The binder, a nanobody, covered a largely helical face of the flagellar biosynthesis protein FliS from an unclassified member of the Paracoccaceae. Nonpolar side chains on this face were bordered by acidic and basic ones. All structures and binding outcomes here came from computational prediction, and none was measured experimentally.

Target sequence: MKNKFAALHYKKTEKIDVPSSDDAQSILIKCYDELLKSIKSFQDNIVPNTDNLRKKSNSFSKALTIIYTLQSSIDFEKDLNIAKNLFQIYEFTRMALINEFKSCHVEKSLLAASALQEIRDTWRQIS

Starting binder: EVQLVESGGGVVQPGGSLRLSCVASRIDISSLFMAWYRQTPGNQRDWLATITSKGKTFYADSVKGRFTVSRDNAKNTVYLQMNSLRPEDTALYYCRDEFEVYWGQGTLVTVSS

Backbone model:
Amino acid sequence: MKNKFAALHYKKTEKIDVPSSDDAQSILIKCYDELLKSIKSFQDNIVPNTDNLRKKSNSFSKALTIIYTLQSSIDFEKDLNIAKNLFQIYEFTRMALINEFKSCHVEKSLLAASALQEIRDTWRQIS
Amino acid sequence: EVQLVESGGGVVQPGGSLRLSCVASRIDISSLFMAWYRQTPGNQRDWLATITSKGKTFYADSVKGRFTVSRDNAKNTVYLQMNSLRPEDTALYYCRDEFEVYWGQGTLVTVSS
Repeated sequence: MKNKFAALHYKKTEKIDVPSSDDAQSILIKCYDELLKSIKSFQDNIVPNTDNLRKKSNSFSKALTIIYTLQSSIDFEKDLNIAKNLFQIYEFTRMALINEFKSCHVEKSLLAASALQEIRDTWRQIS
Repeated sequence: EVQLVESGGGVVQPGGSLRLSCVASRIDISSLFMAWYRQTPGNQRDWLATITSKGKTFYADSVKGRFTVSRDNAKNTVYLQMNSLRPEDTALYYCRDEFEVYWGQGTLVTVSS
């Protein structure tokens, strides 16, 4: 229900009958795919050793950068409740990654990934 | 007002079982990730379990295999089945929407011999 909002915002501004691969919704779905890939890579490399330390760090930094971009793109003017829900899910994801980076233990980032997948799937259905 | 009301707490001996309920009003939980947390005095709230809108479940290591989260969307209710209870499970238990920031009153579980 609340996960449909961002795609609805982009859809309201469309005047073209057939969306292109470069439309805002396509770009947003690609951001989610890259975020989920980065989270997965971070999780797979959670316990540091000499072979994977840079991969863990790079995946972590990439995920945080994508989260920042997504949070900065939220339109609080169109639907405040949807915007707040999105912000809370991105914030939950950010904090889960930070905590797990420190603890070297995957936990709530699995929940974050599930929520992000549901949002992405909702946007695909709207298109 | 959205309300989440926990119930089913009580006093139980070690090795016993309890089933907690969380009934929601003024919000449909069917699209929400619902979670259980617990808190002992002087400590932060510990995450225990989450059930997604699609029914997938996640557990903290400390309760995996002993606790089971479930949902009944028709009753707008989430459950926590707690088995093989230990004295360290004594706490105030809360349910919540995983992505909201508010907490209810909770339900007290006491495990003592």

Numbering runs sequentially along each chain, without an antibody scheme. Mutations are always in the binder, and the residues listed as their contacts are the target's.

At the start, the binder's Phe33 in CDR1, Thr50 and Phe58 in CDR2, and Glu98 and Phe99 in CDR3 surrounded the target's Leu111 and Ala115. Binder Ser53 and Lys54 met target Glu118, while the framework reached target His105, Glu107 and Lys108. This sequence served as the current lead until a design beat it.

## Design 1: I27E, F33H, K54Q

In CDR1, Ile27 had no consistent contact and Phe33 lay against Ser114, Ala115 and Glu118. Lys54 in CDR2 leaned on Glu118. Predicted binding was greatly reduced, and no reliable pose emerged. A more polar ring and the lost positive charge were both plausible causes.

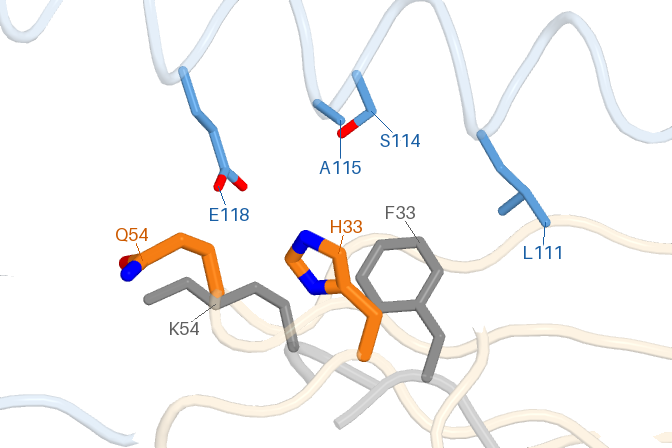
F33H and K54Q near Leu111, Ser114, Ala115 and Glu118, with old side chains gray, new ones orange and target residues blue. In every panel, a dashed line is a polar contact in that particular model; the text counts only contacts that most of the models share.

## Design 2: F33L, T50H, F58Q

Phe33 covered the Ala115 area, Thr50 touched Leu111, and Phe58 spanned Leu110, Leu111 and Ser114. The design came out far behind in the prediction and could not be placed with confidence. Removing two aromatic rings while enlarging position 50 may have spoiled the fit around the leucines.

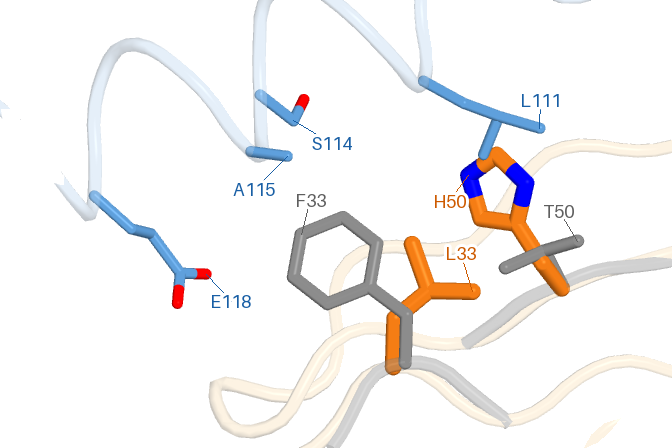
F33L and T50H, overlaid on the earlier pose, with target Leu111, Ser114, Ala115 and Glu118.

## Design 3: S53F, E98Y, F99G

Ser53 hydrogen-bonded to Glu118. In CDR3, Glu98 rested on Phe92 and Leu111, and Phe99 on Ile89, Phe92 and Ala115. The modelled interface deteriorated sharply, leaving no dependable pose. Phenylalanine cannot replace a hydroxyl's hydrogen bond, and glycine has no side chain to cover a nonpolar patch, so either could have contributed.

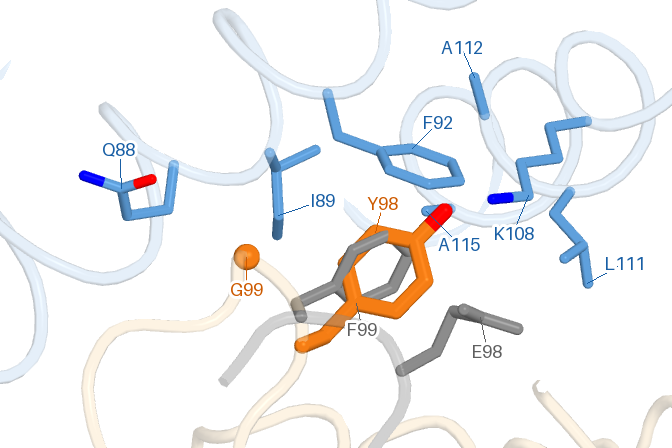
E98Y and F99G near target Ile89, Phe92, Leu111 and Ala115.

## Design 4: F33Y, T50V, F58V

The mutations replaced Phe33 over Ala115, Thr50 against Leu111, and Phe58 across Leu110, Leu111 and Ser114. Together they were predicted to be very harmful. The pose was uncertain, although valine's short reach at 58 or an added hydroxyl at 33 might have disturbed the packing.

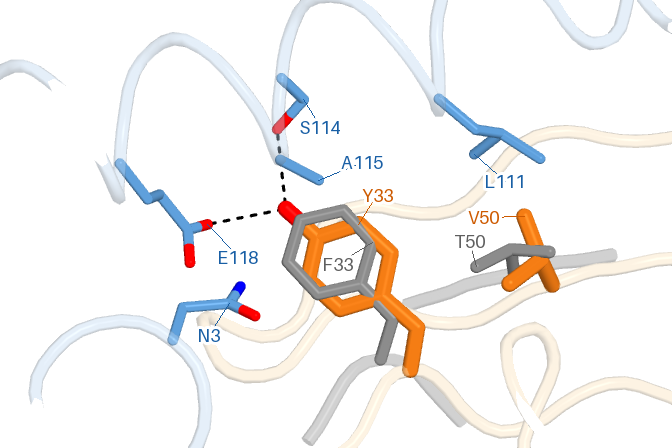
F33Y and T50V beside target Leu111, Ser114, Ala115 and Glu118.

## Design 5: S31G, V101P

Neither Ser31 in CDR1 nor Val101 in CDR3 had a stable contact with the target. Predicted binding improved, and both mutations entered the current lead. The pose shifted, with Gly31 grazing Asn3, Lys4 and Phe5, and Pro101 brushing Gln88. Such light contacts hardly explained the gain. Glycine frees the backbone and proline restrains it, so loop shape may have mattered.

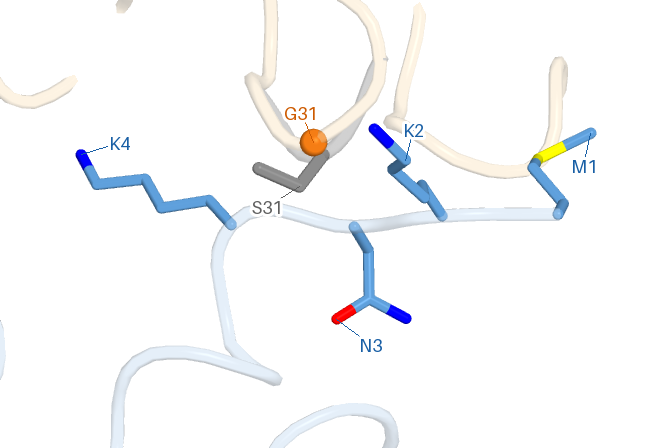
S31G near the target's Met1, Lys2, Asn3 and Lys4.

## Design 6: S30I, S53N, F58W

Ser30 in CDR1 only skimmed Asn3, Ser53 bonded to Glu118, and Phe58 sat on Leu110, Leu111 and Ser114. This set was expected to hurt badly and gave no trustworthy pose. All three replacements were larger, so crowding was a possible cause.

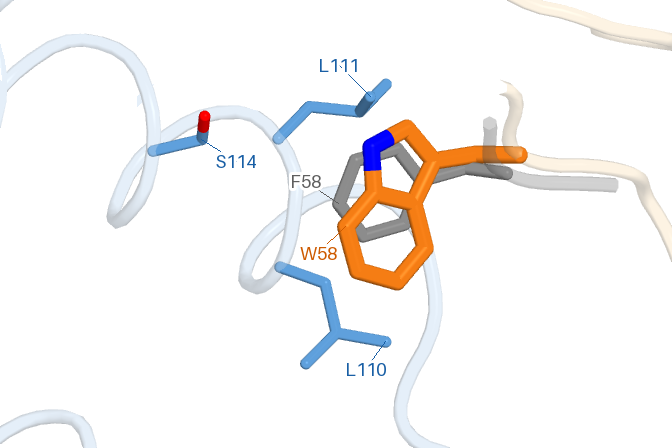
F58W with target Leu110, Leu111 and Ser114.

## Design 7: T52K, F58Y

Thr52 in CDR2 lightly touched Ser114 and Glu118, next to Phe58 on the two leucines and Ser114. The pair fell far behind the current lead in the prediction.

In a shifted pose, Lys52 packed against and hydrogen-bonded to Ser114 and formed a salt bridge with Glu118. Tyr58 touched only the leucines, and the binder's Ser53 and Lys54 both lost Glu118. The long lysine seemed to have won its contacts at its neighbours' expense.

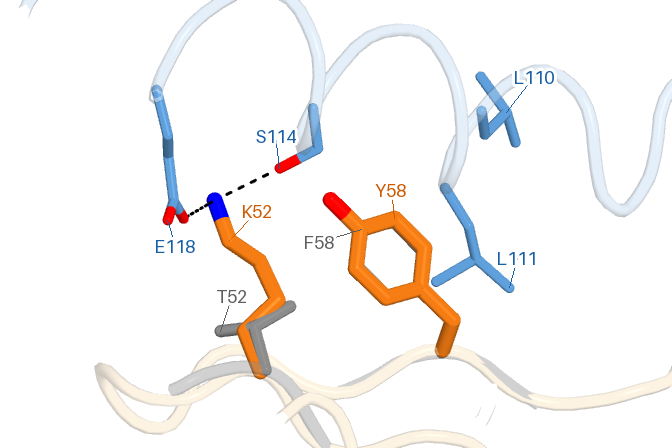
F58Y and T52K with target Leu110, Leu111, Ser114 and Glu118, the old binder overlaid on the new pose.

## Design 8: S30N, K54Y

Ser30 made glancing contact with Asn3, and Lys54 lay along Glu118. Predicted binding dropped steeply, with no well-defined pose. Exchanging a flexible cation for a neutral ring may have been a poor match for this acidic edge, though S30N could have shared the blame.

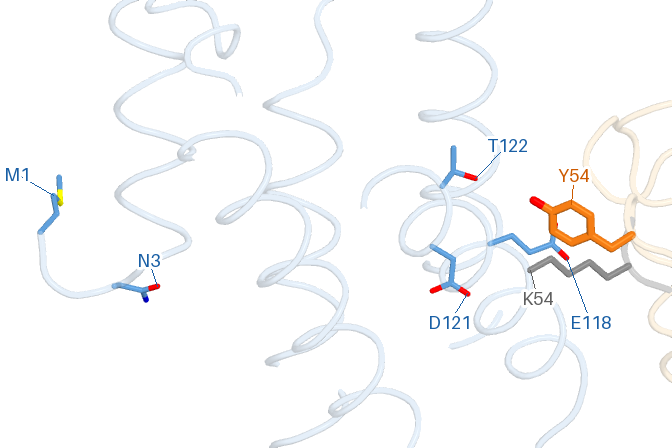
K54Y near target Asn3, Glu118, Asp121 and Thr122.

## Design 9: K54D, F58Q

Lys54 had contacted Glu118, and Phe58 had covered Leu110, Leu111 and Ser114. The modelled interface deteriorated, though less drastically than in the preceding design.

Asp54 put a negative charge close to Glu118. Gln58 stayed on the leucines and hydrogen-bonded to the Glu107 backbone but lost Ser114, while the binder's Asp28 picked up Met1. Repulsion and the missing ring probably outweighed these additions.

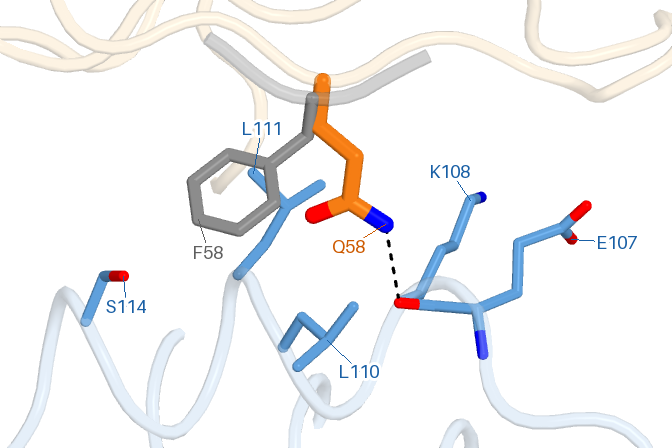
F58Q among target Glu107, Leu110, Leu111 and Ser114.

## Design 10: G31L, F58I

Gly31 lay loosely against Asn3, Lys4 and Phe5, and Phe58 reached from the leucines to Ser114. The prediction put this design far behind. The pose moved, Leu31 found no lasting contact, and Ile58 kept the leucines without Ser114. Hydrophobicity alone may not have sufficed at 58, or CDR1 may have needed its glycine.

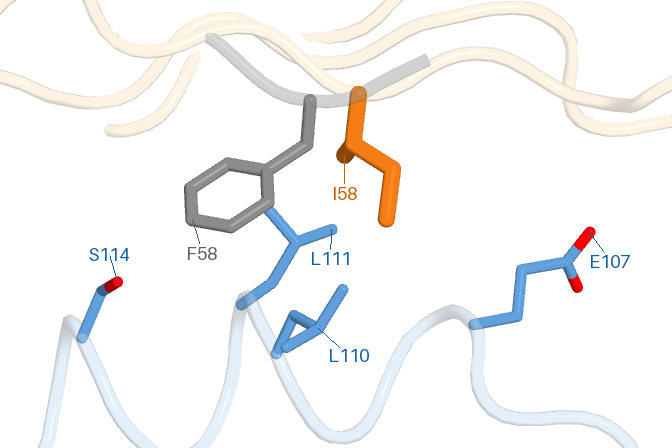
F58I beside target Glu107, Leu110, Leu111 and Ser114.

## Design 11: S53T, E98Q

Ser53 donated a hydrogen bond to Glu118, and Glu98 packed against Phe92 and Leu111. The design came out ahead in the prediction and became the current lead with both mutations.

Thr53 preserved the bond, and Gln98 retained Leu111 but not Phe92. In the binder's framework, Tyr37 lost its hydrogen bond to Lys108, while Asp61 gained a backbone hydrogen bond with Glu107 despite their like charges. A neutral amide is easier to bury against leucine than a carboxylate, and threonine may have held the hydroxyl more firmly. Their contributions could not be separated.

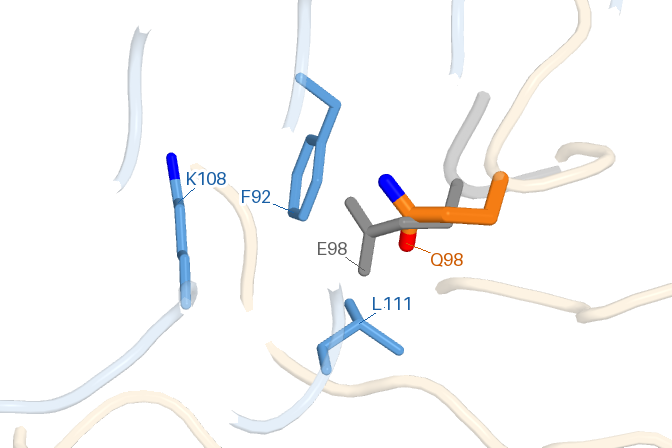
E98Q with target Phe92, Lys108 and Leu111.

## Design 12: F33R, K54R

Phe33 now contacted Leu111 as well as Ser114, Ala115 and Glu118, whereas Lys54 only just reached Glu118 and Asp121. The two arginines were expected to hurt severely, and no credible pose was found. Position 33 was the likelier cause, since it brought a charge onto a largely nonpolar patch.

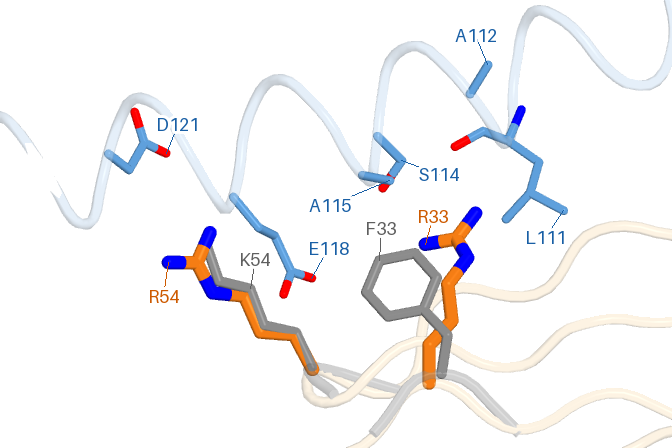
F33R and K54R, overlaid on the earlier pose, near target Leu111, Ala115, Glu118 and Asp121.

## Design 13: T52Y, Y59H, F99L

In CDR2, Thr52 brushed Ser114 and Glu118, and Tyr59 had no regular partner. Phe99 nestled against Gln88, Ile89, Phe92 and Ala115. Predicted binding was much reduced, and the placement became uncertain. Extra bulk at 52 or loss of the broad ring at 99 could have been responsible.

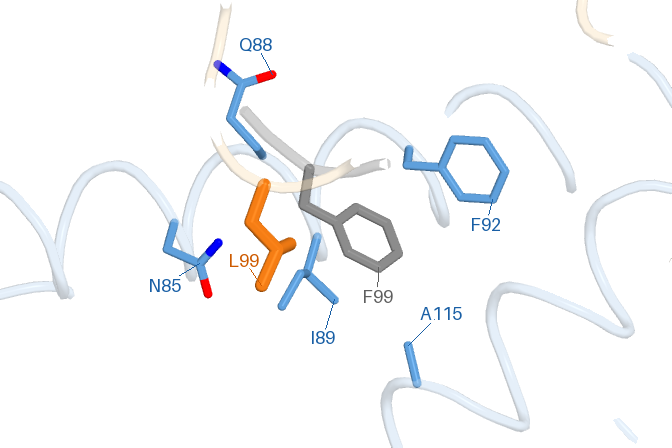
F99L, overlaid on the earlier pose, with target Gln88, Ile89, Phe92 and Ala115.

## Design 14: F33R, F99Q

Phe33 and Phe99 shared Ala115, the first extending to Leu111, Ser114 and Glu118, the second to Gln88, Ile89 and Phe92. The modelled interface deteriorated greatly, with no convincing pose. Two strongly polar side chains probably made a poor cover for this nonpolar centre.

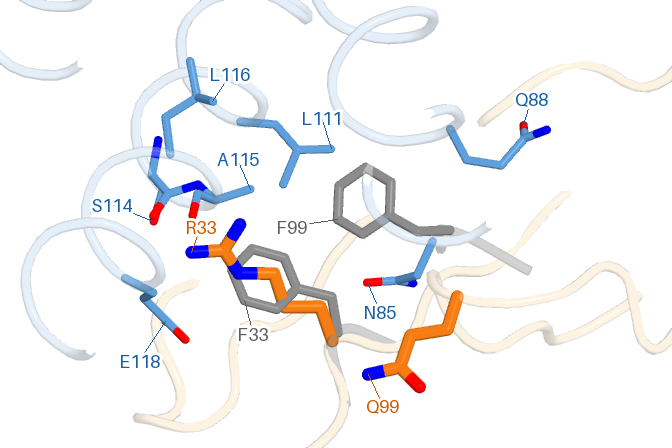
F33R and F99Q, overlaid on the earlier pose, near target Gln88, Leu111, Ala115 and Glu118.

## Design 15: F33Q, F99W

The same two phenylalanines on either side of Ala115 were replaced. This combination was predicted to be highly harmful and yielded no reliable pose. Tryptophan kept position 99 aromatic, but it may have been too large, or unable to offset the ring lost at 33.

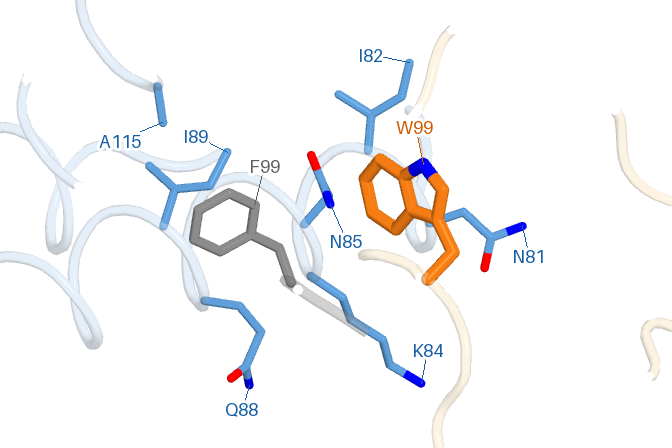
F99W, overlaid on the earlier pose, among target Asn85, Gln88, Ile89 and Ala115.

## Design 16: T50G, Y59I, P101V

Thr50 touched Leu111, while Tyr59 and Pro101, here returned to valine, had no persistent contacts. Predicted binding fell heavily, and the pose was unresolved. Glycine may have left a gap over Leu111, and removing the proline may have loosened CDR3.

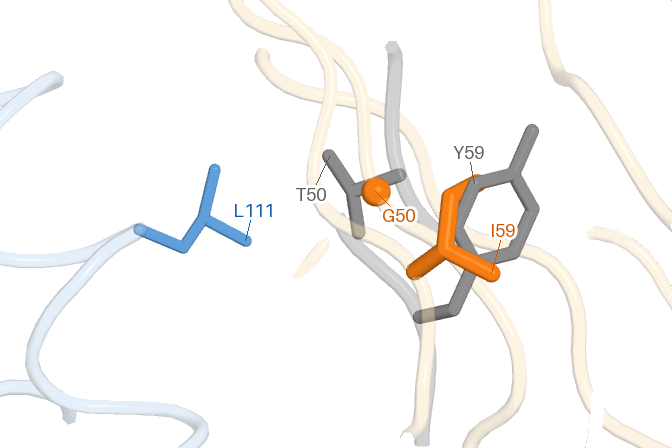
T50G and Y59I with the target's Leu111.

## Design 17: K54R, F58Y, E100G

Lys54 sat at the fringe of Glu118 and Asp121, Phe58 packed on Leu110, Leu111 and Ser114, and Glu100 in CDR3 had no steady partner. The modelled interface improved, and all three mutations were carried into the current lead.

Arg54 packed against Glu118 and formed salt bridges with it and Asp121, plausibly helped by its long reach and broad guanidinium group. Tyr58 kept the ring's packing and added a hydrogen bond to Ser114. Gly100 made no consistent contact, so any effect was presumably indirect. K54R and F58Y had each appeared in a design that fared poorly, which cast suspicion on their earlier companions, F33R and T52K.

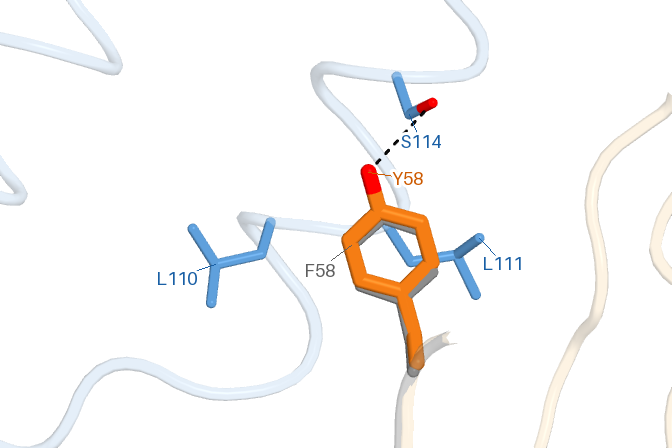
F58Y with target Leu110, Leu111 and Ser114.

## Design 18: Y58K, Y59T

Tyr58 covered the leucines and both packed on and bonded to Ser114, while Tyr59 grazed Glu107. The design finished far behind in the prediction, without a dependable pose. Lysine was probably a poor substitute for a flat ring over the leucines, although Y59T may also have contributed.

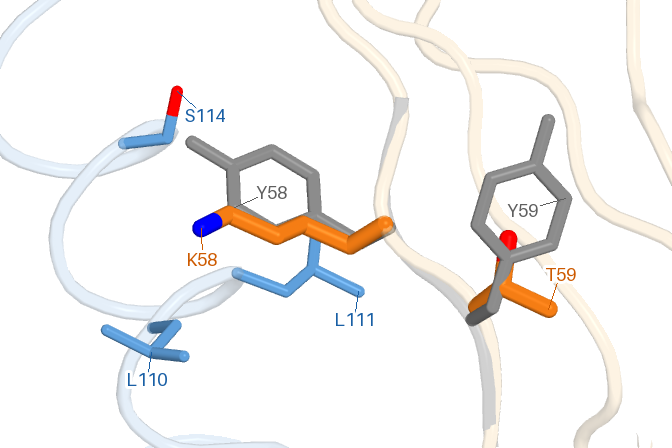
Y58K and Y59T, overlaid on the earlier pose, near target Leu110, Leu111 and Ser114.

## The resulting binder and the target's preferences

Design 17 was the best overall, carrying S31G, S53T, K54R, F58Y, E98Q, E100G and V101P. Its predicted binding was greatly improved over the start, and its interface was modelled with confidence.

Final binder: EVQLVESGGGVVQPGGSLRLSCVASRIDISGLFMAWYRQTPGNQRDWLATITTRGKTYYADSVKGRFTVSRDNAKNTVYLQMNSLRPEDTALYYCRDQFGPYWGQGTLVTVSS

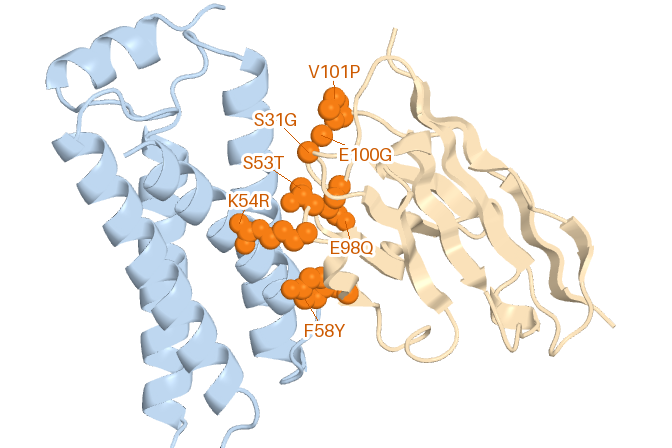
The whole final complex, with the target pale blue, the binder pale orange and side chains that differ from the start as orange spheres.

Every design changed several residues, so preferences at single positions remained inferences. The predictions favored an aromatic cover over the target's nonpolar centre. Binder Phe33 lay on Leu111, Ser114, Ala115 and Glu118, and Phe99 lay on Gln88, Ile89, Phe92 and Ala115, with a backbone hydrogen bond to Asn85. Every design replacing either fared far worse, even with another aromatic. Position 58 favored tyrosine or phenylalanine spanning Leu110, Leu111 and Ser114, with tyrosine adding a hydrogen bond. Binder Trp47, Thr50 and a neutral Gln98 completed the packing around Leu111.

At the target's acidic edge, the predictions favored a small hydroxyl side chain at binder position 53 for Glu118, and a positive charge at 54, with arginine bridging Glu118 and Asp121. On the opposite side, the framework's Trp47 and Asp61 held the stretch containing target His105, Glu107 and Lys108. Binder Gly31, Gly100 and Pro101 accompanied gains despite little direct contact.

The predictions argued against an acid at binder position 54, bulky residues at 52 or 53, charged or aliphatic replacements for the central rings, and new polar contacts that displace existing ones.